Scientist: This site mixes a strip of oily helical side chains with acids and lysines. How does a small protein cover the oily part while accommodating the charges around it? The target is a DUF2513 domain-containing protein from Vibrionaceae, possibly just one domain of it, and the partner is a 65-residue minibinder.

Target sequence: MDIDYSVIKAILKKLKEMQSPYVSSDEFYLNYLESNCKGFIFHWHLIIENNLISTNKNEINNILDSGLNPSLQNPLKFSQNSIKQLRLTNRGIDFLSSLEKPEITTIILDKFKNEGLSSVIDITKKLAIKVLEKKIDHIIS

Starting binder sequence: SNPLGMTPRERRDMDRLMRPLFRKHGPKYSPEINYMIYKKFFEAYRRKGAAPVERALKKLDAALQ

Backbone model:
Amino acid sequence: MDIDYSVIKAILKKLKEMQSPYVSSDEFYLNYLESNCKGFIFHWHLIIENNLISTNKNEINNILDSGLNPSLQNPLKFSQNSIKQLRLTNRGIDFLSSLEKPEITTIILDKFKNEGLSSVIDITKKLAIKVLEKKIDHIIS
Amino acid sequence: SNPLGMTPRERRDMDRLMRPLFRKHGPKYSPEINYMIYKKFFEAYRRKGAAPVERALKKLDAALQ
């Protein structure tokens, strides 16, 4: 399964909308318990592995830390193991902000779609910051 | 703490100037990016004063739509 940045964007955006500053994982996962959760589990692994989300108690390192058990019969399915308080990290907020900009999304899809997610996040962070800094410097010059 | 070395007047002026921008656009960015924005406008505030910074902030608000 290839990385779908529209799926990553939708997941991060939903979490941002629900967090206050946290969202209870049982509430959050209700959005994804429907029959077509295939895209969710693949991308949720990537989101966790790239530190785009965390909990209120622990640094999050794997899908079990987010309160999910993958199905033993079907690894694209899941059940809830425990309730966690979820939030976006600073890295997650910044990456979501970048994905909401068409000029950056276009660059990702044109030039970096075959890169690992960690590399894409780092490149887009640098690009987004540089674009913002240049804009500010121009305005205040 | 006071990492920018702001006087109380500078702090009040800057907080007043930046509040509309951060209320509208601040949630779009991490604290680190919001601090970078604040710092850039404070440096401009010290060079040019409040009125040019206020005008620049209105331009930035329009550009961030």

Colleague: Every structure and outcome here comes from a computational model, so each is plausible but unconfirmed by measurement. At the start, the binder's second helix lies along the target's I129, L132, I136 and I140, and its third helix reaches I139. The binder's S30, in the loop before helix 2, hydrogen-bonds to target D94, while its E32 and K40 form salt bridges with target K125 and D137.

Scientist: The first round mutates the binder's second helix with A44Y. What happens?

Colleague: The modelled interaction is essentially unchanged. Tyrosine rests against target I140, as alanine does. The binder's Y29 gains contact with target L132 and its R47 replaces K48 in hydrogen-bonding to the I140 backbone, but its L60 loses target K135. The starting design remains the running best.

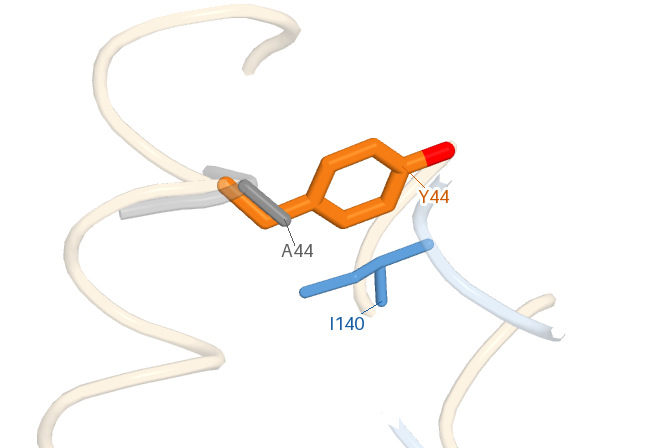
A44Y beside target I140, with the old side chain in gray, the new one in orange and target residues in blue. These views use one predicted model apiece and draw its polar contacts as dashes; some don't hold up in repeat predictions, and the text doesn't count them.

Scientist: What about A56R/A63L, both in helix 3?

Colleague: The predicted strength stays about level. Both alanines only graze the target. R56 touches target I139 and I140 and hydrogen-bonds to the I139 backbone, and L63 also meets I139. However, the binder's K59 loses I139 and its L60 loses target K135, so the pair may simply trade contacts. Neither mutation is kept.

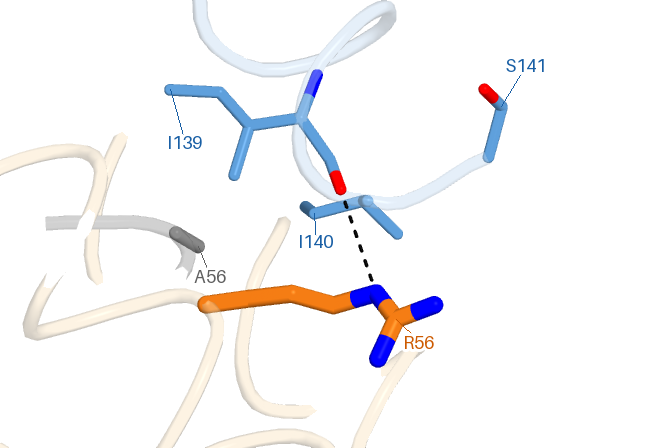
A56R with target I139, I140 and S141.

Scientist: And P31A/K48A, near opposite ends of helix 2?

Colleague: There is no appreciable change in the modelled interaction. P31's contact with target N90 disappears, as does K48's hydrogen bond to the target I140 backbone, and neither alanine supplies a replacement. Both contacts therefore look dispensable, though the running best stays as it is.

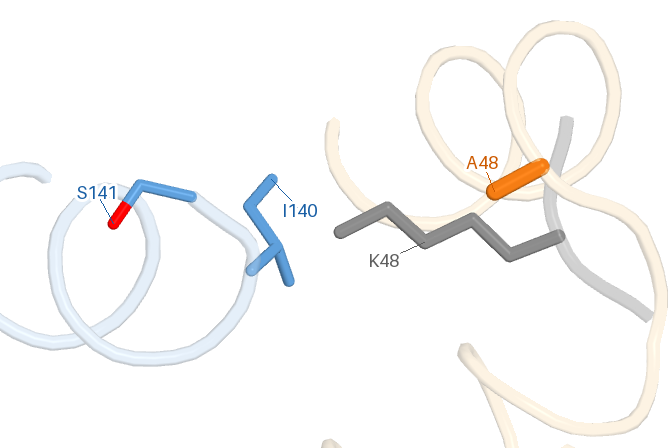
K48A near target I140 and S141.

Scientist: How does P31L/I37N fare, in the same helix?

Colleague: The modelled interaction gets far weaker. Originally P31 touches target N90, and I37 lies against target L132 and I136. The mutant has no reliable placement, so its contacts can't be read. Putting a polar amide against oily side chains is plausibly costly, but the leucine could contribute too.

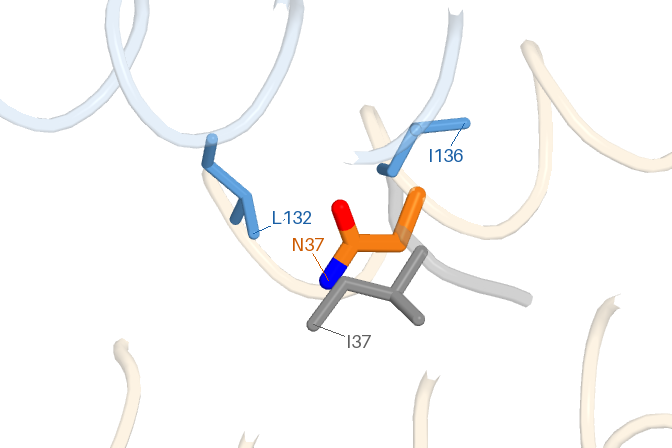
I37N with target L132 and I136.

Scientist: What does P31N/K40I do?

Colleague: It makes the modelled interaction much weaker, and the model cannot settle on a bound arrangement. In the running best, K40 lies along target E133 and I136 and pairs its charge with D137. Isoleucine cannot form that salt bridge, but with P31 also replaced, the loss can't be assigned to either mutation.

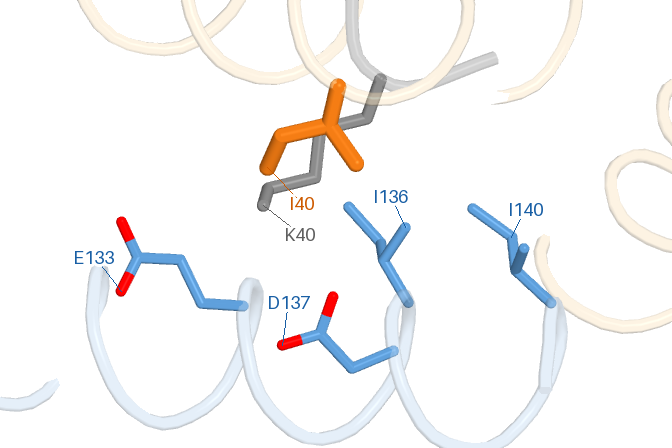
K40I among target E133, I136, D137 and I140.

Scientist: Suppose the only mutation is F41L, in helix 2.

Colleague: The modelled interaction holds roughly steady. Phenylalanine sits against target I136 and I140, whereas the smaller leucine just brushes them, and the binder's L60 loses target K135. The thinner contacts don't explain the level result, but the ring appears not to be essential. F41 stays.

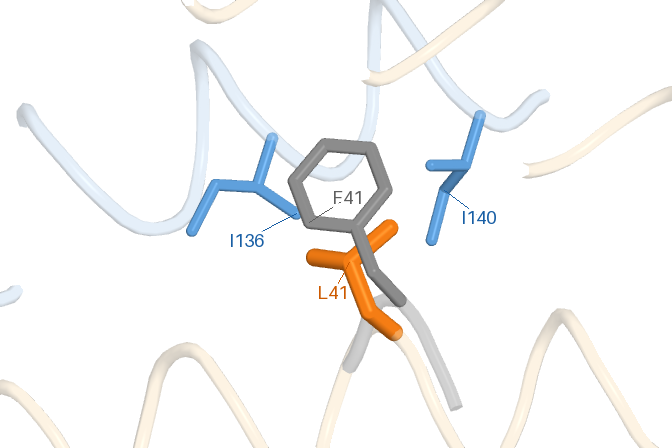
F41L beside target I136 and I140.

Scientist: And Q65N, at the binder's C-terminus?

Colleague: That leaves the predicted strength about where it was. Neither amide makes lasting contact with the target, so shortening this one would be expected to matter little. Elsewhere, the binder's E32 no longer sits close to the like charge of target D94, with no evident benefit. The mutation is not retained.

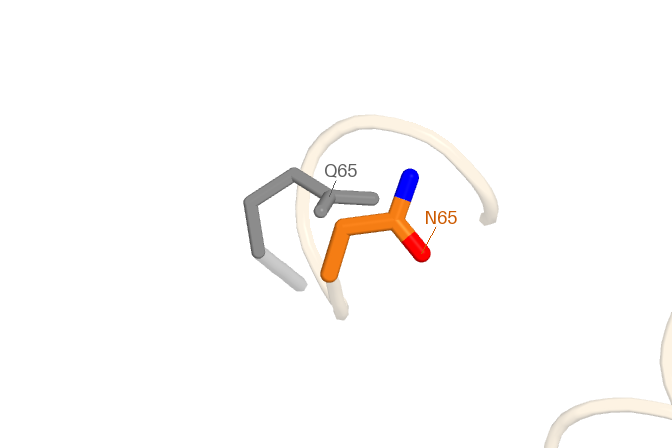
Q65N, with no target residue close enough to be drawn.

Scientist: What comes of P31T on its own?

Colleague: Little changes in the modelled interaction. Proline, at the start of helix 2, leans on target N90, and threonine hardly reaches it. Together with the earlier alanine, this suggests that proline is not required, although it doesn't clear leucine or asparagine in their paired mutations. The running best keeps P31.

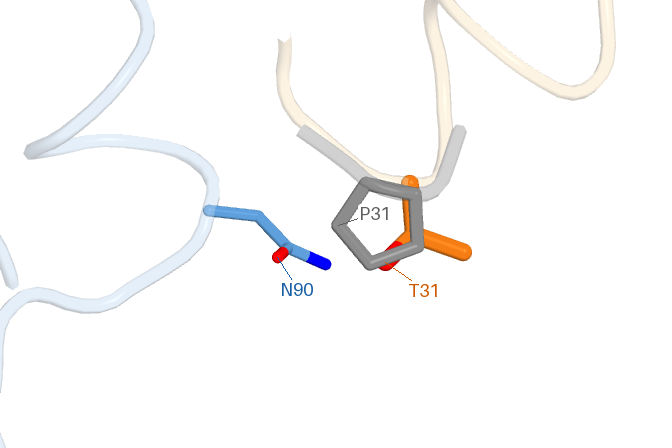
P31T next to target N90.

Scientist: Then K40L, also alone?

Colleague: The modelled interaction gets weaker. Leucine preserves the contacts with target E133 and I136 but loses the salt bridge to D137. Lysine probably suits this spot because its carbon chain covers oily surface while its charged tip meets the acid. That also fits the result with K40I. Lysine stays.

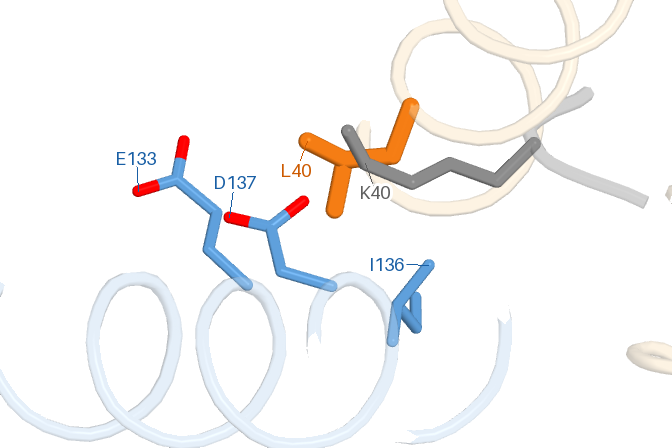
K40L with target E133, I136 and D137.

Scientist: What happens with A44Y/L60F, which spans helices 2 and 3?

Colleague: The modelled interaction gets stronger, and this becomes the running best. F60 keeps leucine's contacts with target K135, I136 and I139 and also reaches L132, while Y44 stays against target I140. As before, the binder's Y29 gains L132 and R47 takes over K48's backbone hydrogen bond, though its I37 now loses L132. Since A44Y alone is neutral, I infer that the larger ring at 60 helps by covering more oily surface, possibly in cooperation with the tyrosine.

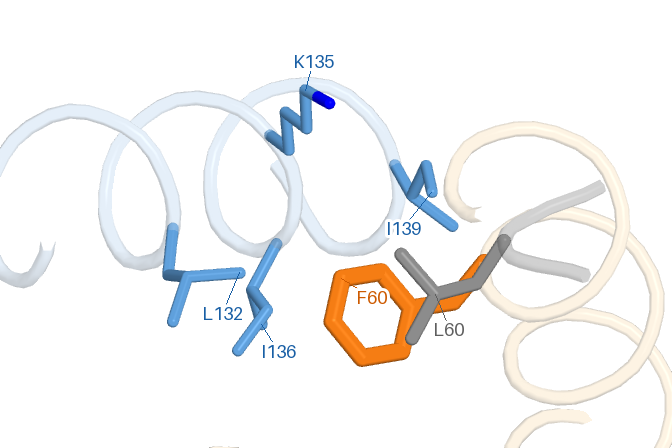
L60F among target L132, K135, I136 and I139.

Scientist: From that design, how does E32M/Y44R do, with both in helix 2?

Colleague: The modelled interaction weakens sharply. Methionine gives up E32's salt bridge with target K125 and finds no lasting contact. R44 still touches target I140 and hydrogen-bonds to its backbone, while the binder's R47 loses that bond. The missing charge pair is a reasonable suspect, but arginine's share can't be separated out. Both mutations are dropped.

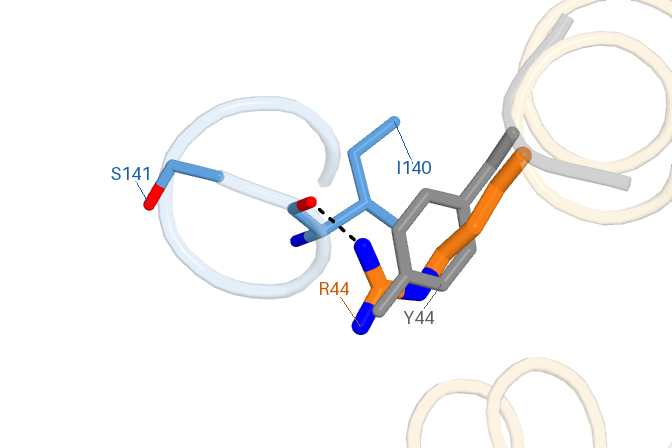
Y44R near target I140 and S141.

Scientist: And M36G/A56S, in helices 2 and 3?

Colleague: The result is a weaker modelled interaction. M36 covers target L132 and E133, and glycine leaves that contact empty. Serine, like alanine, only skims target I139 and I140. The binder's F60 also loses L132, and its R47 loses the backbone hydrogen bond. Glycine removes a side chain and tends to loosen helices, so it is the likelier cause, though it isn't isolated. Neither carries forward.

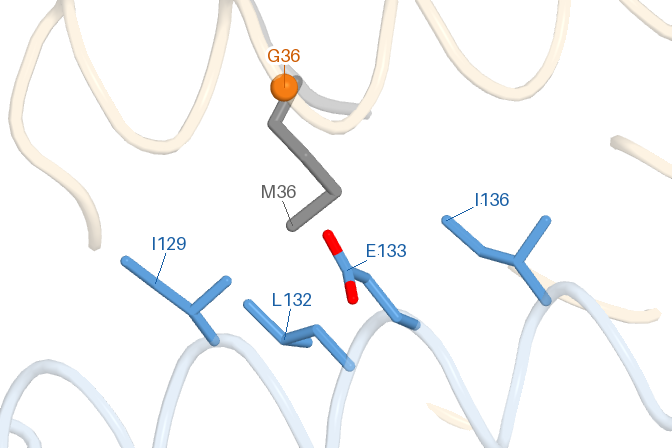
M36G with target I129, L132, E133 and I136.

Scientist: What about I33F/K59Y, in those same two helices?

Colleague: The modelled interaction gets much weaker. I33 fits against target D94 and I129, whereas F33 meets A128 and I129. Y59 touches target I139 just as lysine does. The binder shifts on the target, and its K40 loses target E133. Perhaps the ring at 33 is too bulky for the original seating, but tyrosine may play a part. The running best stands.

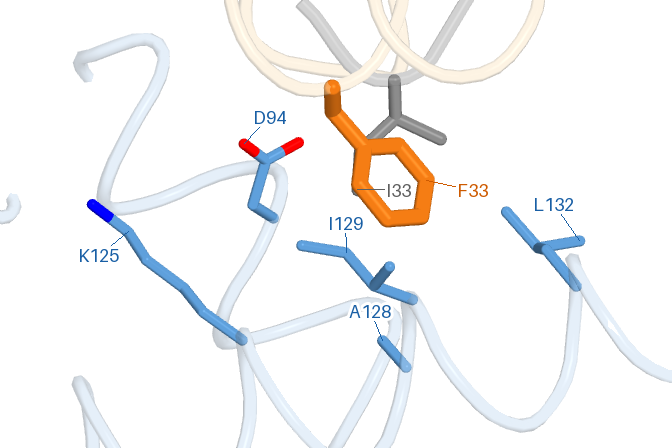
I33F among target D94, K125, A128, I129 and L132.

Scientist: What does the charge reversal K28D do, at the end of helix 1?

Colleague: It makes the modelled interaction stronger. K28 contributes a backbone hydrogen bond to target S97, and D28 instead forms a salt bridge with target K16. The likely explanation is that an acid complements the neighbouring lysine, which another lysine cannot do. K28D joins A44Y/L60F in the running best.

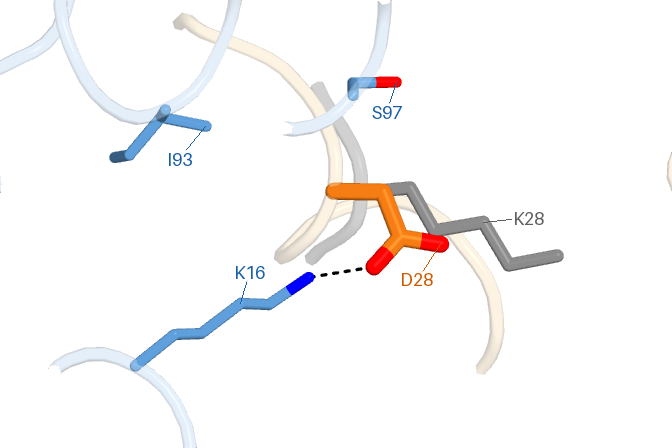
K28D with target K16, I93 and S97.

Scientist: How about E32D/K59R, which preserves both charges?

Colleague: Predicted strength is about the same. In helix 2, D32 keeps the salt bridge with target K125, though it lies near the like charge of target D94. In helix 3, R59 maintains the contact with target I139. The binder's I33 also picks up K125. Either acid seems workable at 32, but the pair is not adopted.

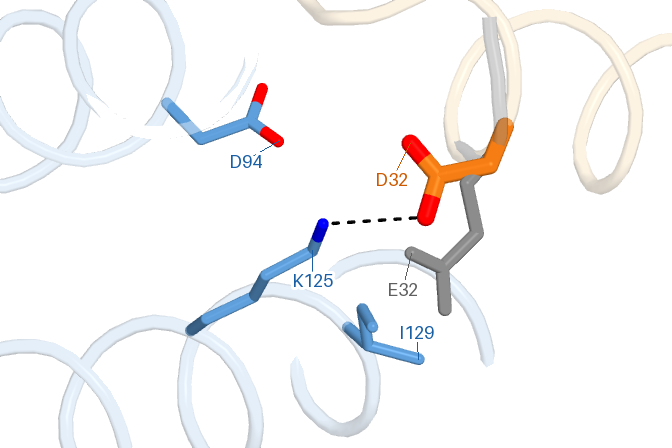
D32 replacing E32 near target D94, K125 and I129.

Scientist: Back in helix 1, what follows from D28G?

Colleague: A far weaker modelled interaction. The salt bridge with target K16 is gone, and glycine makes only glancing contact with K16, I93 and S97. Losing the charge pair probably matters, and extra backbone flexibility may add to the cost. Aspartate stays.

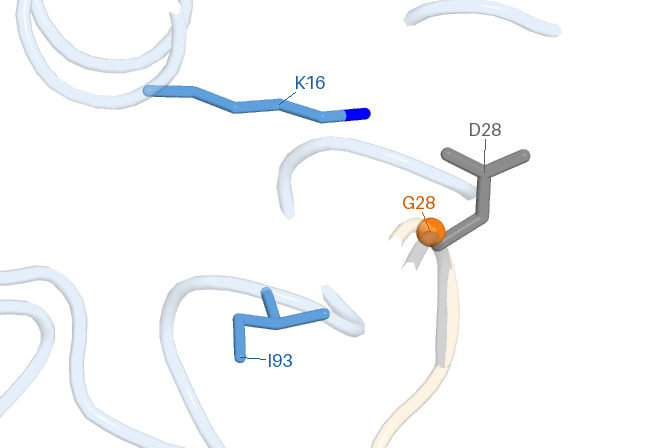
D28G beside target K16 and I93.

Scientist: And D28P?

Colleague: The modelled interaction gets weaker, though less so than with glycine. Proline also gives up the salt bridge to target K16, but it makes a backbone hydrogen bond to target S97, as the original lysine does. That bond and its rigidity may soften the loss. The running best is unchanged.

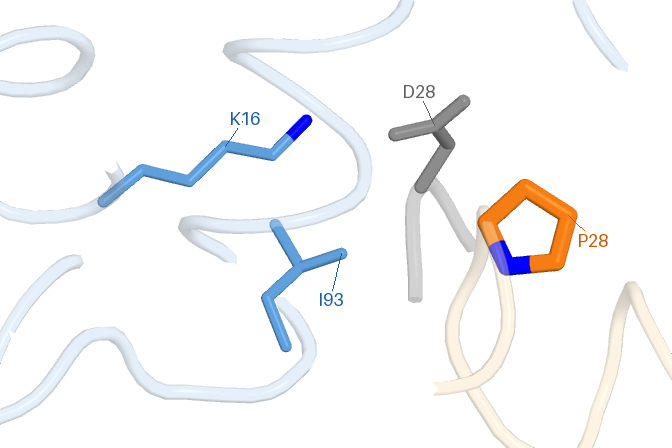
D28P beside target K16 and I93.

Scientist: What about D28N?

Colleague: The predicted interaction is comparable. Asparagine has nearly the shape of aspartate and replaces the salt bridge with a hydrogen bond to target K16. Taken together, the variants at 28 suggest that a short polar partner for K16 matters more than a full negative charge. D28 is kept.

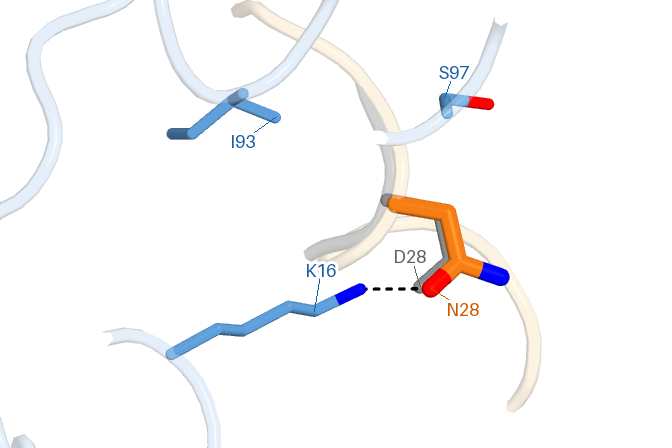
D28N with target K16, I93 and S97.

Scientist: And Y44E, in helix 2?

Colleague: The modelled interaction hardly moves. Glutamate still lies against target I140, while the binder's R47 loses its hydrogen bond to that residue's backbone. Neither the ring nor that bond seems necessary, which adds to the suspicion on E32M in the earlier pair, although arginine at 44 is never tested alone. Y44 remains.

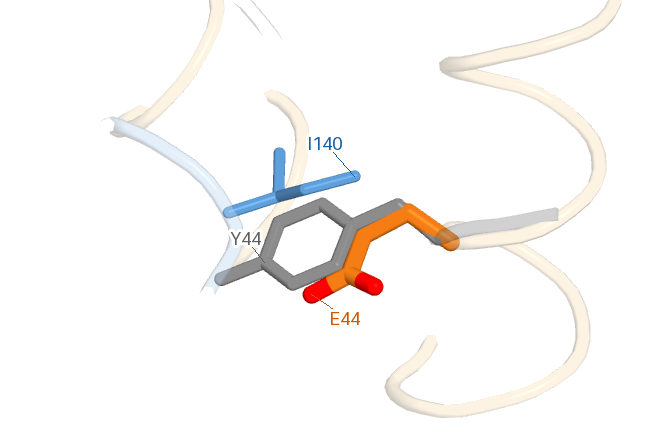
Y44E next to target I140.

Scientist: Which design is best overall?

Colleague: The one carrying K28D/A44Y/L60F. Its modelled interaction is far stronger than that of the starting design, and the interface is predicted with confidence.

Final binder sequence: SNPLGMTPRERRDMDRLMRPLFRKHGPDYSPEINYMIYKKFFEYYRRKGAAPVERALKKFDAALQ

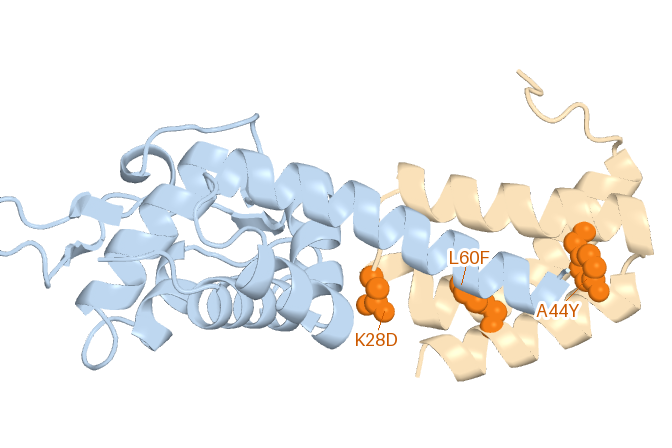
The whole final complex, with the target in pale blue, the binder in pale orange and the side chains that differ from the start as orange spheres.

Scientist: So what does this target want from a binder?

Colleague: The predictions favor a nonpolar face with polar partners for the surrounding charges. The binder's I33, M36, I37 and F41 cover the target strip from I129 to I140, and phenylalanine at 60, seen alongside Y44, spans target L132 to I139. Around that core, they favor aspartate or asparagine at 28 for target K16, an acid at 32 for K125, and lysine at 40 for D137. The binder's S30 hydrogen-bonds to target D94, but its importance is untested. Positions 31, 41, 44, 48 and 65 each tolerate some change.

The predictions argue against glycine or proline at 28 and a purely oily side chain at 40. Less certainly, because the evidence comes from paired mutations, they also disfavor removing the acid at 32, an aromatic ring at 33, glycine at 36 and a polar residue at 37.